A lysine flanked by methionines, in a loop between strands, is the landmark of this site on acetyl-CoA carboxylase from Actinomycetes. The binder is a 93-residue minibinder. Every structure and binding outcome here is computed, and none is measured.

Target: MEAALSGAAHAGVDALTAPMPGTVTVVKVAPGDEVTAGQSLLVVEAMKMEHVISAPHAGTVTELNVTPGTTVAMDQVLAVVTPAEEDAS

Starting binder: GELAELIKEIYKMHAELDKIAEKKGLKLRGNLQEFPSKGSATATVRAYPADDDDDDDDDYDGIEPLAVLDVNVTPKNRKEVYKEFEAFKKKLQ

Modelled complex:
Amino acid sequence: MEAALSGAAHAGVDALTAPMPGTVTVVKVAPGDEVTAGQSLLVVEAMKMEHVISAPHAGTVTELNVTPGTTVAMDQVLAVVTPAEEDAS
Amino acid sequence: GELAELIKEIYKMHAELDKIAEKKGLKLRGNLQEFPSKGSATATVRAYPADDDDDDDDDYDGIEPLAVLDVNVTPKNRKEVYKEFEAFKKKLQ
């Protein structure tokens, strides 16, 4: 069931999702942190491969739904990076 | 886009390599780092001897791998990426 407020398709480019089922091994950021495009945010281990999940654009981490050791499913939202341009409005 | 599709193919090829390695008594360690601003990624796969005593509890960073794949991944070099994975696969066999 999609949540209309936080997890809805509105954040399709802002949401960081798992590329496959796996386990989060490293979390490098916290909610409220500013990040740059391509910055490593967390690592998911699946099938003995470490996938570094990177920010799709510069912004602020507005949601972080995982911690190290959390098991995640394919396409599960792990975090949301909202563009950090408070002055864009 | 095209890079994301290629990355998914890399996971598929890595899974095949992992099965081959397991049959040969090897273990693989893979790492994939995306560079979205460049539209590229780097994939590394290292093969190590599988130890009976030390299955997963000692992540040996100090052991020299028996084989290494290290490839820069872009949509433009997709054919070369497949070729590098095939070459590594032959090394495992």
């Amino acid at each position: 069931m999609e949540a209309a407020l936080s997890g809805a398709a509105h954040a399709g480019v802002d949401a960081l999702t798992a590329p496959m089922p796996g386990t989060v091994t490293v979390v490098k950021v916290a909610p409220g942190d500013e990040v740059t495009a391509g910055q490593s945010l967390l690592v998911v281990e699946a099938m003995k491969m470490e996938h570094v999940i990177s920010a799709p654009h510069a912004g602020t981490v507005t949601e972080l739904n995982v911690t190290p050791g959390t098991t995640v499913a394919m396409d599960q939202v792990l975090a949301v990076v909202t563009p950090a341009e408070e002055d864009a409005s | 886009g095209e890079l994301a599709e290629l990355i998914k193919e890399i996971y598929k090829m890595h899974a095949e390599l992992d099965k081959i390695a397991e049959k040969k008594g090897l273990k693989l360690r893979g790492n994939l780092q995306e560079f979205p601003s460049k539209g590229s990624a780097t994939a590394t796969v290292r093969a190590y001897p599988a130890d009976d005593d030390d299955d997963d509890d000692d992540d040996y960073d100090g052991i020299e791998p028996l084989a290494v794949l290290d490839v820069n991944v872009t949509p433009k070099n997709r054919k070369e990426v497949y070729k590098e994975f095939e070459a590594f696969k032959k090394k495992l066999q």

The binder's first helix lies across target P19, M20 and the M47–K48–M49 landmark, while its first strand pairs with the target backbone from K48 to V52. All replacements are in the binder, and the starting design is the initial running best.

The first design carries H14Y. Helix residue H14 hydrogen-bonds to the backbone of target M47 and rests against M49. The variant is predicted to bind about as tightly as the running best. Tyrosine keeps both contacts and adds packing on target M47, apparently to little effect, so H14 stays.

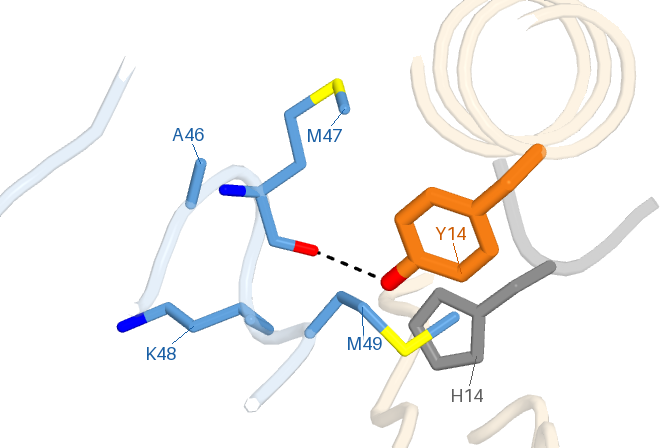
H14Y beside target M47, K48 and M49, with the old side chain gray, the new one orange and the target's residues blue. The close-ups each come from a single predicted structure, whose polar contacts are dashed; the text goes by what most predictions agree on, which may be fewer bonds.

D18M replaces a helix aspartate that forms a salt bridge with target K48. Predicted affinity rises above the running best. Methionine lies against target M47 and K48, and binder H14 now packs on M47 too. Burying nonpolar surface is probably worth more here than an exposed charge pair. M18 is carried forward.

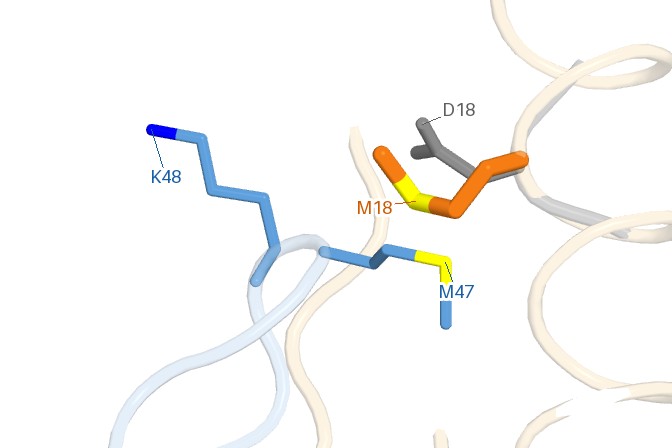
D18M near target M47 and K48, with the old binder laid onto the new pose.

Next come N31R, Q33D and D70N. In the first strand, N31 grazes target M49, E50 and V52, while Q33 has no lasting contact by now, nor does D70 in the third strand. Binding rises sharply, per model. R31 and D33 only brush the target, but binder E34 gains backbone hydrogen bonds with target V52 and S54. Longer strand pairing is a likely reason, though this design cannot say which replacement brings it. All three are kept.

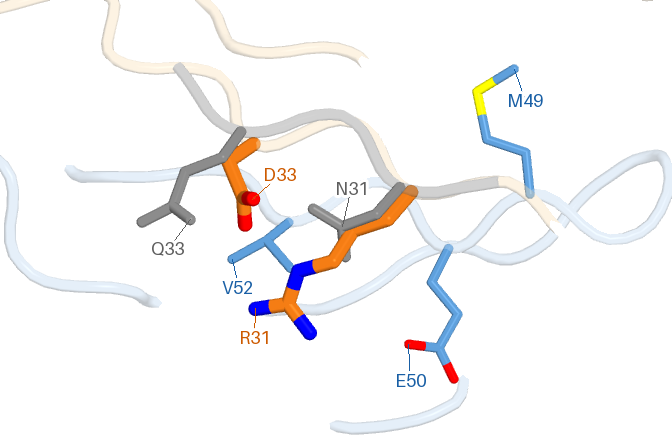
N31R and Q33D opposite target M49, E50 and V52.

G1S, A4M and L28I follow. Neither G1 at the chain's start nor helix residue A4 holds onto the target, and strand residue L28 skims target K48. With these in place, predicted binding rises. M4 reaches target P19, while S1 and I28 add no contact and some packing elsewhere is lost. Covering the nonpolar proline ring may explain the gain, but M4 is not tested alone. This design becomes the running best.

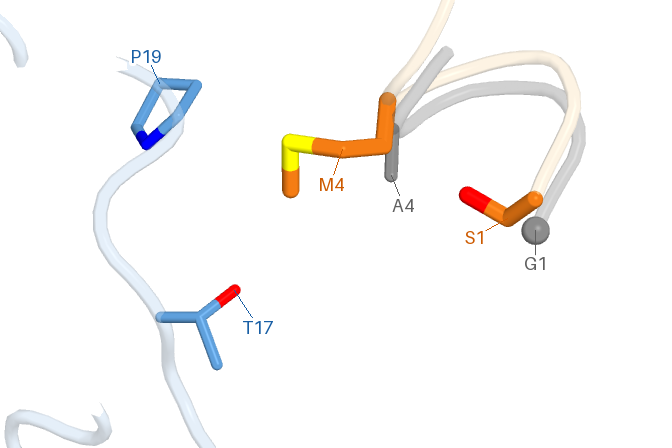
A4M and G1S, shown with target T17 and P19.

Another design combines K8Y, F35K and P36Q. Helix residue K8 rests on target P19 and forms a salt bridge with D75. Binder F35, in the strand, grazes target G38 and S54, and the loop's P36 sits against target P56. The variant is expected to bind less strongly. Y8 shifts to target M74, K35 hydrogen-bonds to the backbone of target G38, and Q36 hardly reaches P56. The new contacts may not repay the lost salt bridge and proline packing, and the running best stands.

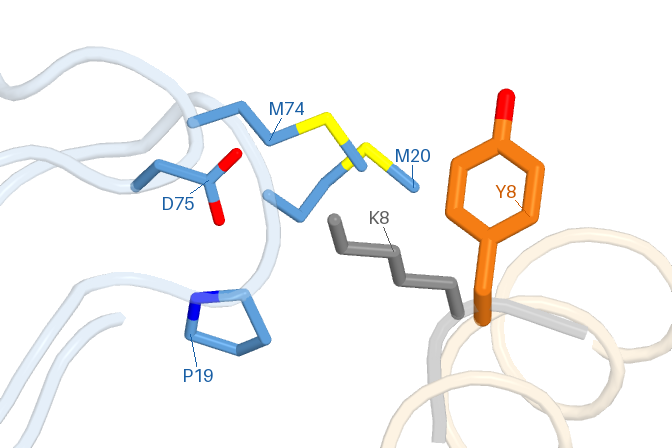
K8Y among target P19, M20, M74 and D75.

K8M, G30D and F35M again change the lysine by target D75 and the phenylalanine near target G38, along with G30, whose backbone pairs with target K48 and E50. For predicted binding, the set is very harmful and is dropped. No reliable bound arrangement emerges, so contacts cannot explain the result.

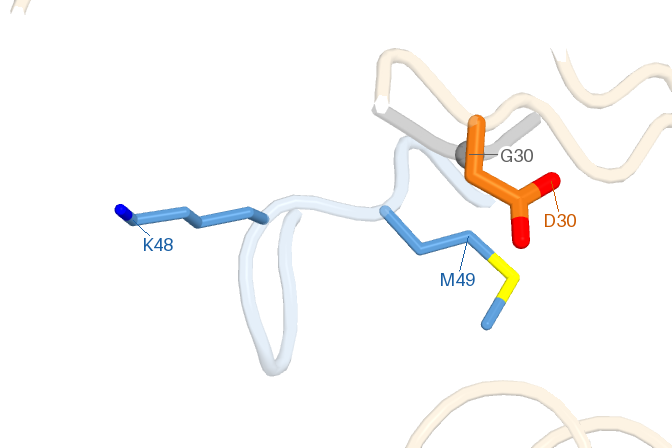
G30D next to target K48 and M49.

Y11R, H14F and F35Y come together. Helix residue Y11 nestles among target P19, M20, M47, M49 and H51, and hydrogen-bonds to H51. Binder H14 bonds to the target M47 backbone, and F35 makes only glancing contact. The modelled complex is far weaker than the running best. R11 keeps only target M20, F14 packs on K48 and M49 without a hydrogen bond, and Y35 has no lasting contact. Binder K8 also loses its partners. A charged side chain probably suits this largely nonpolar patch poorly, though the blame may be shared.

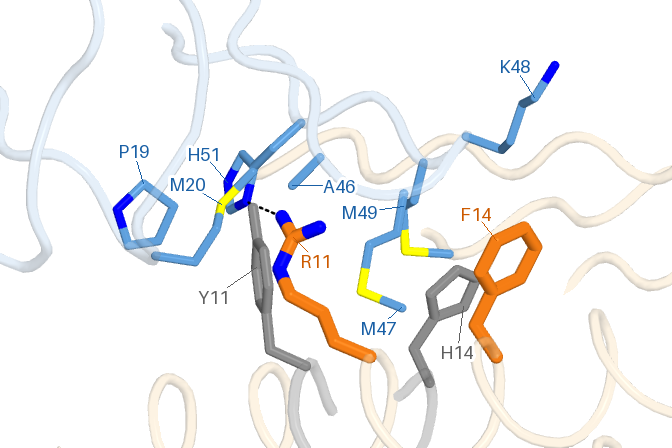
Y11R and H14F facing target P19, M20, M47, M49 and H51.

D33N, E34D and F35E alter consecutive strand residues. D33 brushes target V52 and F35 brushes G38 and S54. Between them, E34 packs against and hydrogen-bonds to target H51, and pairs with the backbone of V52 and S54. Predicted affinity sinks far below the running best. N33 settles on target V52 and E35 finds no partner, while D34 keeps H51 but loses backbone pairing with S54. The end of the paired strand may be loosening.

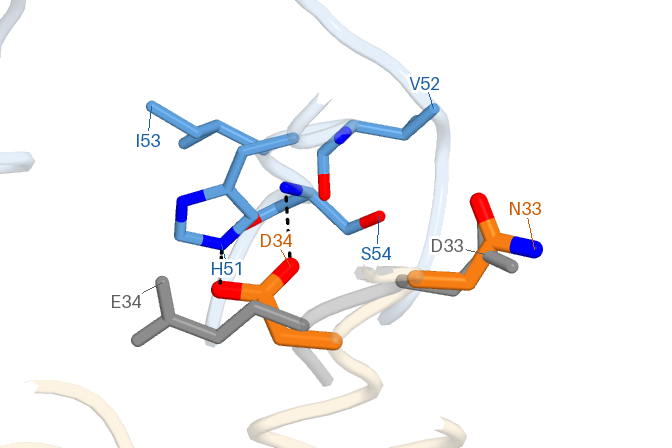
E34D and D33N along target H51, V52, I53 and S54.

G30M, R31N and S37V change the glycine paired with target K48 and E50, the arginine skimming target M49, E50 and V52, and a loop serine resting on target P56. Binding drops steeply, per model. M30 preserves the pairing and adds packing on target M49, N31 grazes only E50, and V37 moves to target A37. Binder E34 loses its backbone pairing with target S54, which may outweigh the added packing.

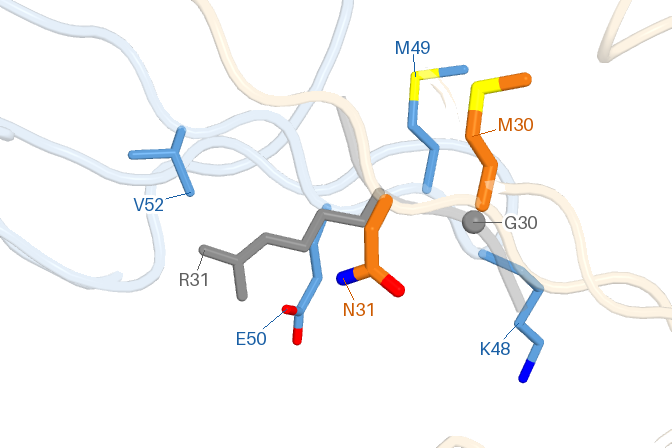
G30M and R31N beside target K48, M49, E50 and V52.

D33S is made alone, at a residue that just grazes target V52. With it in place, predicted binding falls a long way. Serine touches V52 just as lightly, but binder E34 no longer pairs with the target S54 backbone, and binder S37 leaves target P56. Aspartate therefore seems to act indirectly, perhaps by favoring the local shape of the strand.

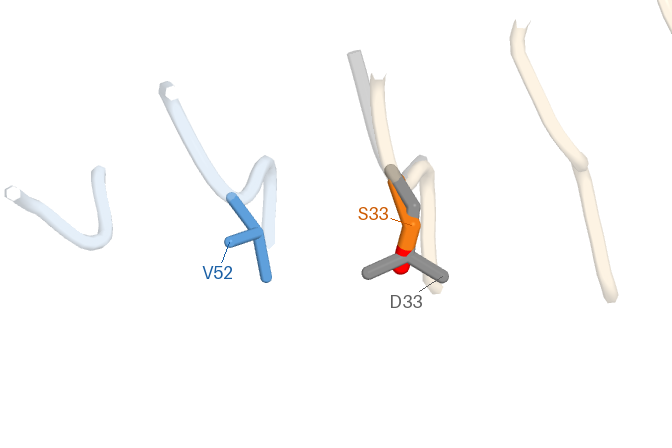
D33S opposite target V52.

The next design has Y11I, A15L and S37L. Y11 spans the target patch from P19 to H51, A15 in the same helix touches target M47, and S37 touches target P56. The variant is expected to bind much less strongly. I11 reaches only target P19 and M20, L15 stays on M47, and L37 moves to target A37. Binder E34 also loses backbone pairing. Isoleucine lacks tyrosine's reach and hydroxyl, which probably contributes.

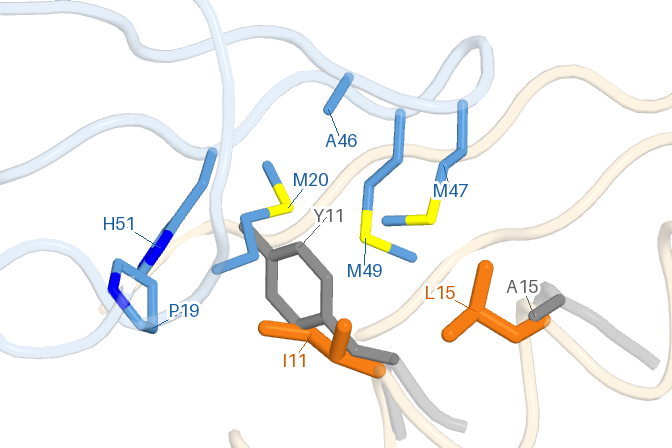
Y11I and A15L with target P19, M20, M47, M49 and H51.

R31N, by itself, restores the starting residue where arginine lightly touches target M49, E50 and V52. For modelled binding, it is very harmful. Asparagine still grazes M49 and E50, but as with D33S, binder E34 loses its pairing with target S54 and binder S37 slips off target P56. R31 likely helps position the strand, although its slight contacts do not show how.

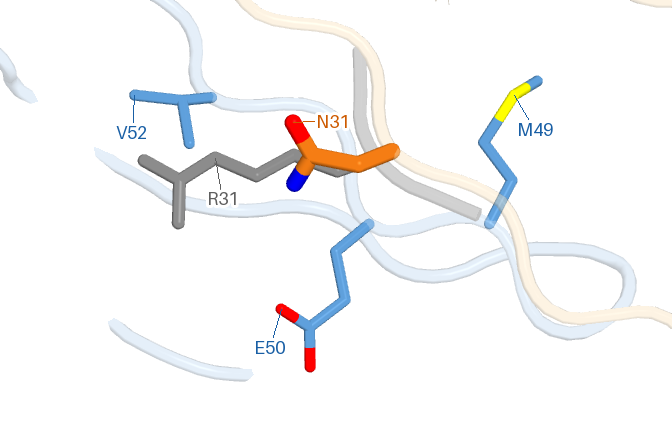
R31N near target M49, E50 and V52.

M18V, I28V and E34N shorten three side chains. M18 covers target M47 and K48, I28 skims K48, and E34 engages target H51, V52 and S54. The complex is predicted to be far less tight than the running best. V18 gives up target M47, V28 still skims K48, and N34 retains only a backbone hydrogen bond to S54. Weaker anchoring by both helix and strand is a plausible cause.

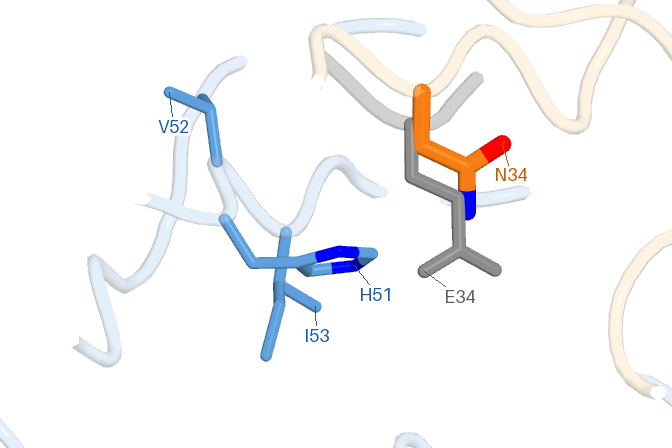
E34N alongside target H51, V52 and I53.

D33V, E34S and S37Y replace the residues at target V52, along H51 to S54, and against P56, respectively. Computed affinity sinks well below the running best, by a large margin. V33 packs on target V52, S34 holds H51 and V52 but no longer pairs with the S54 backbone, and Y37 lies on target A37 and G38. Again, extra side-chain packing seems not to compensate for shorter pairing.

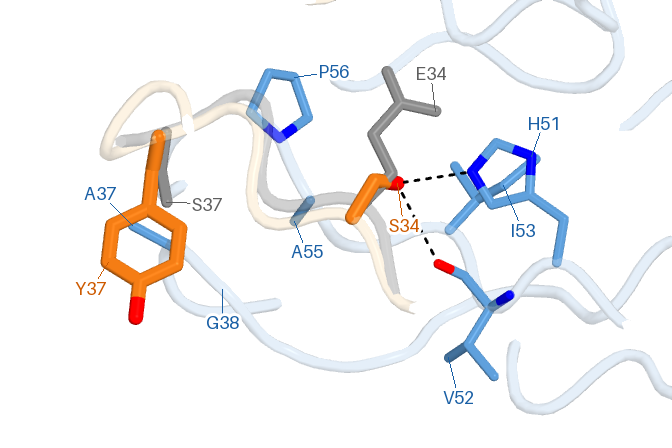
E34S and S37Y with target A37, G38, H51, V52 and P56.

M18E, F35Y and N77D involve the methionine on target M47 and K48, the phenylalanine grazing target G38 and S54, and a loop residue with no lasting contact. Binding drops, per model. E18 scarcely meets target K48 and forms no salt bridge, Y35 brushes S54, and D77 stays clear. This fits the earlier suggestion that position 18 does better with nonpolar packing than with a negative charge.

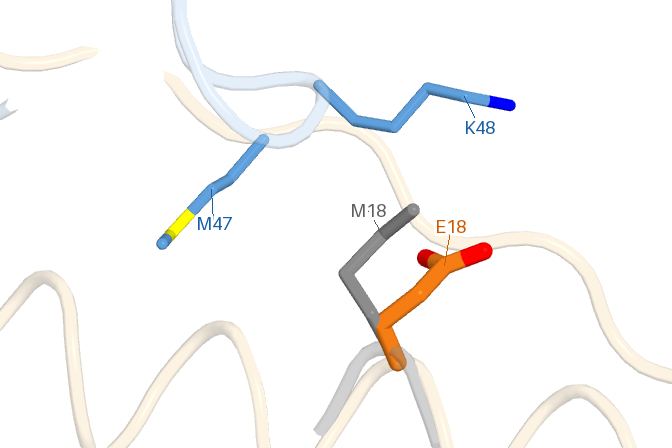
M18E near target M47 and K48.

Y11V, R29Y and D33W change the tyrosine bonded to target H51, a strand arginine lying against the like-charged target K48, and the aspartate by target V52. With these in place, predicted binding falls sharply. Y29 packs on target K48 without the repulsion and W33 packs on V52, but V11 touches only M20 and M49. Binder E34 also loses its pairing with target S54. The losses at both helix and strand probably dominate.

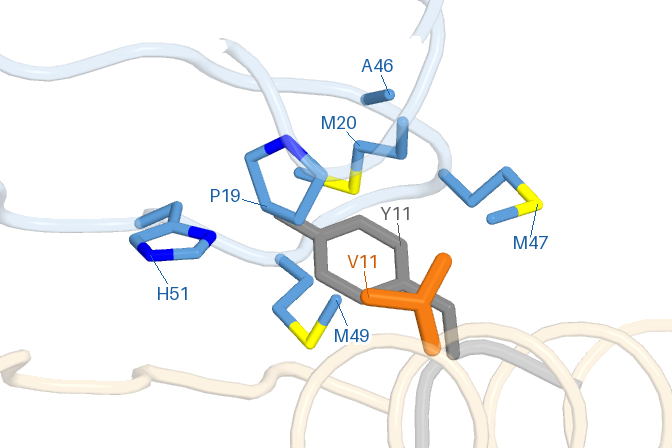
Y11V amid target P19, M20, M47, M49 and H51.

Y11S, R29E and S37A replace that same tyrosine, the arginine against target K48 and the serine on target P56. The variant is expected to bind far less strongly. S11 retains only target M20, E29 gains no salt bridge with K48, and the new alanine hardly touches P56. Binder E34 again loses pairing with target S54. Serine probably leaves much of the tyrosine's patch uncovered.

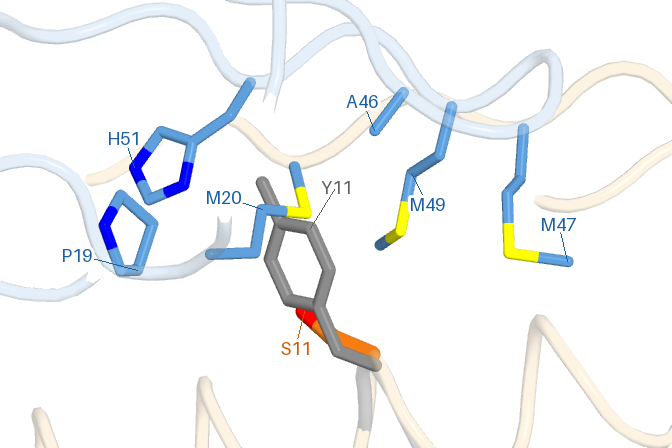
Y11S facing target P19, M20, M47, M49 and H51.

K8N, Y11M and G30I alter the lysine bridging to target D75, the tyrosine spanning target P19 to H51, and the glycine paired with target K48 and E50. For predicted binding, the combination is very harmful. The model finds no dependable placement for the binder, so no single replacement can be blamed.

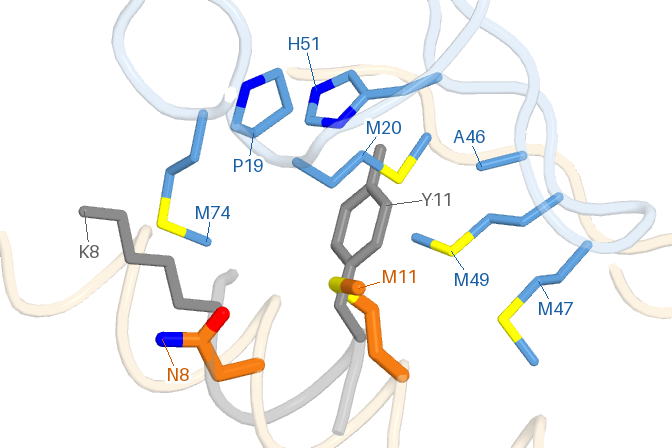
Y11M and K8N with target P19, M20, H51 and M74.

The overall best is the design that adds G1S, A4M and L28I to D18M, N31R, Q33D and D70N. It is predicted to bind far better than the start, with a confidently modelled interface.

Final binder: SELMELIKEIYKMHAELMKIAEKKGLKIRGRLDEFPSKGSATATVRAYPADDDDDDDDDYDGIEPLAVLNVNVTPKNRKEVYKEFEAFKKKLQ

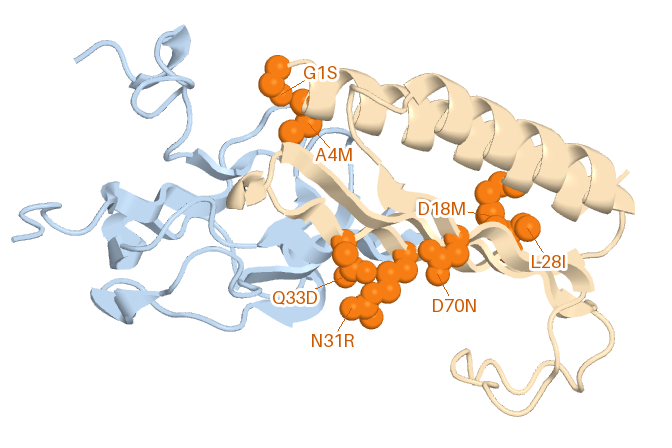
The whole final complex, with the target pale blue, the binder pale orange and the side chains that differ from the start as orange spheres.

The predictions favor a helix that covers the target's nonpolar surface. At binder position 11 they favor tyrosine, whose ring spans the proline and methionines and whose hydroxyl can bond to target H51. Every design replacing it fares far worse, though always with other replacements present. Position 18 suits a long nonpolar side chain over target M47 and K48, and position 14 accepts histidine or tyrosine, each bonding to the M47 backbone. Binder M4, I7 and K8 surround target P19, with K8 also meeting target D75.

They also favor strand pairing that runs through binder G30, L32 and E34 as far as target S54, followed by P36 and S37 against target P56. Arginine at 31 and aspartate at 33 appear to support this despite their faint contacts. The predictions argue against small or charged residues at 11, acidic ones at 18, and any extra packing that costs backbone pairing at the end of the strand.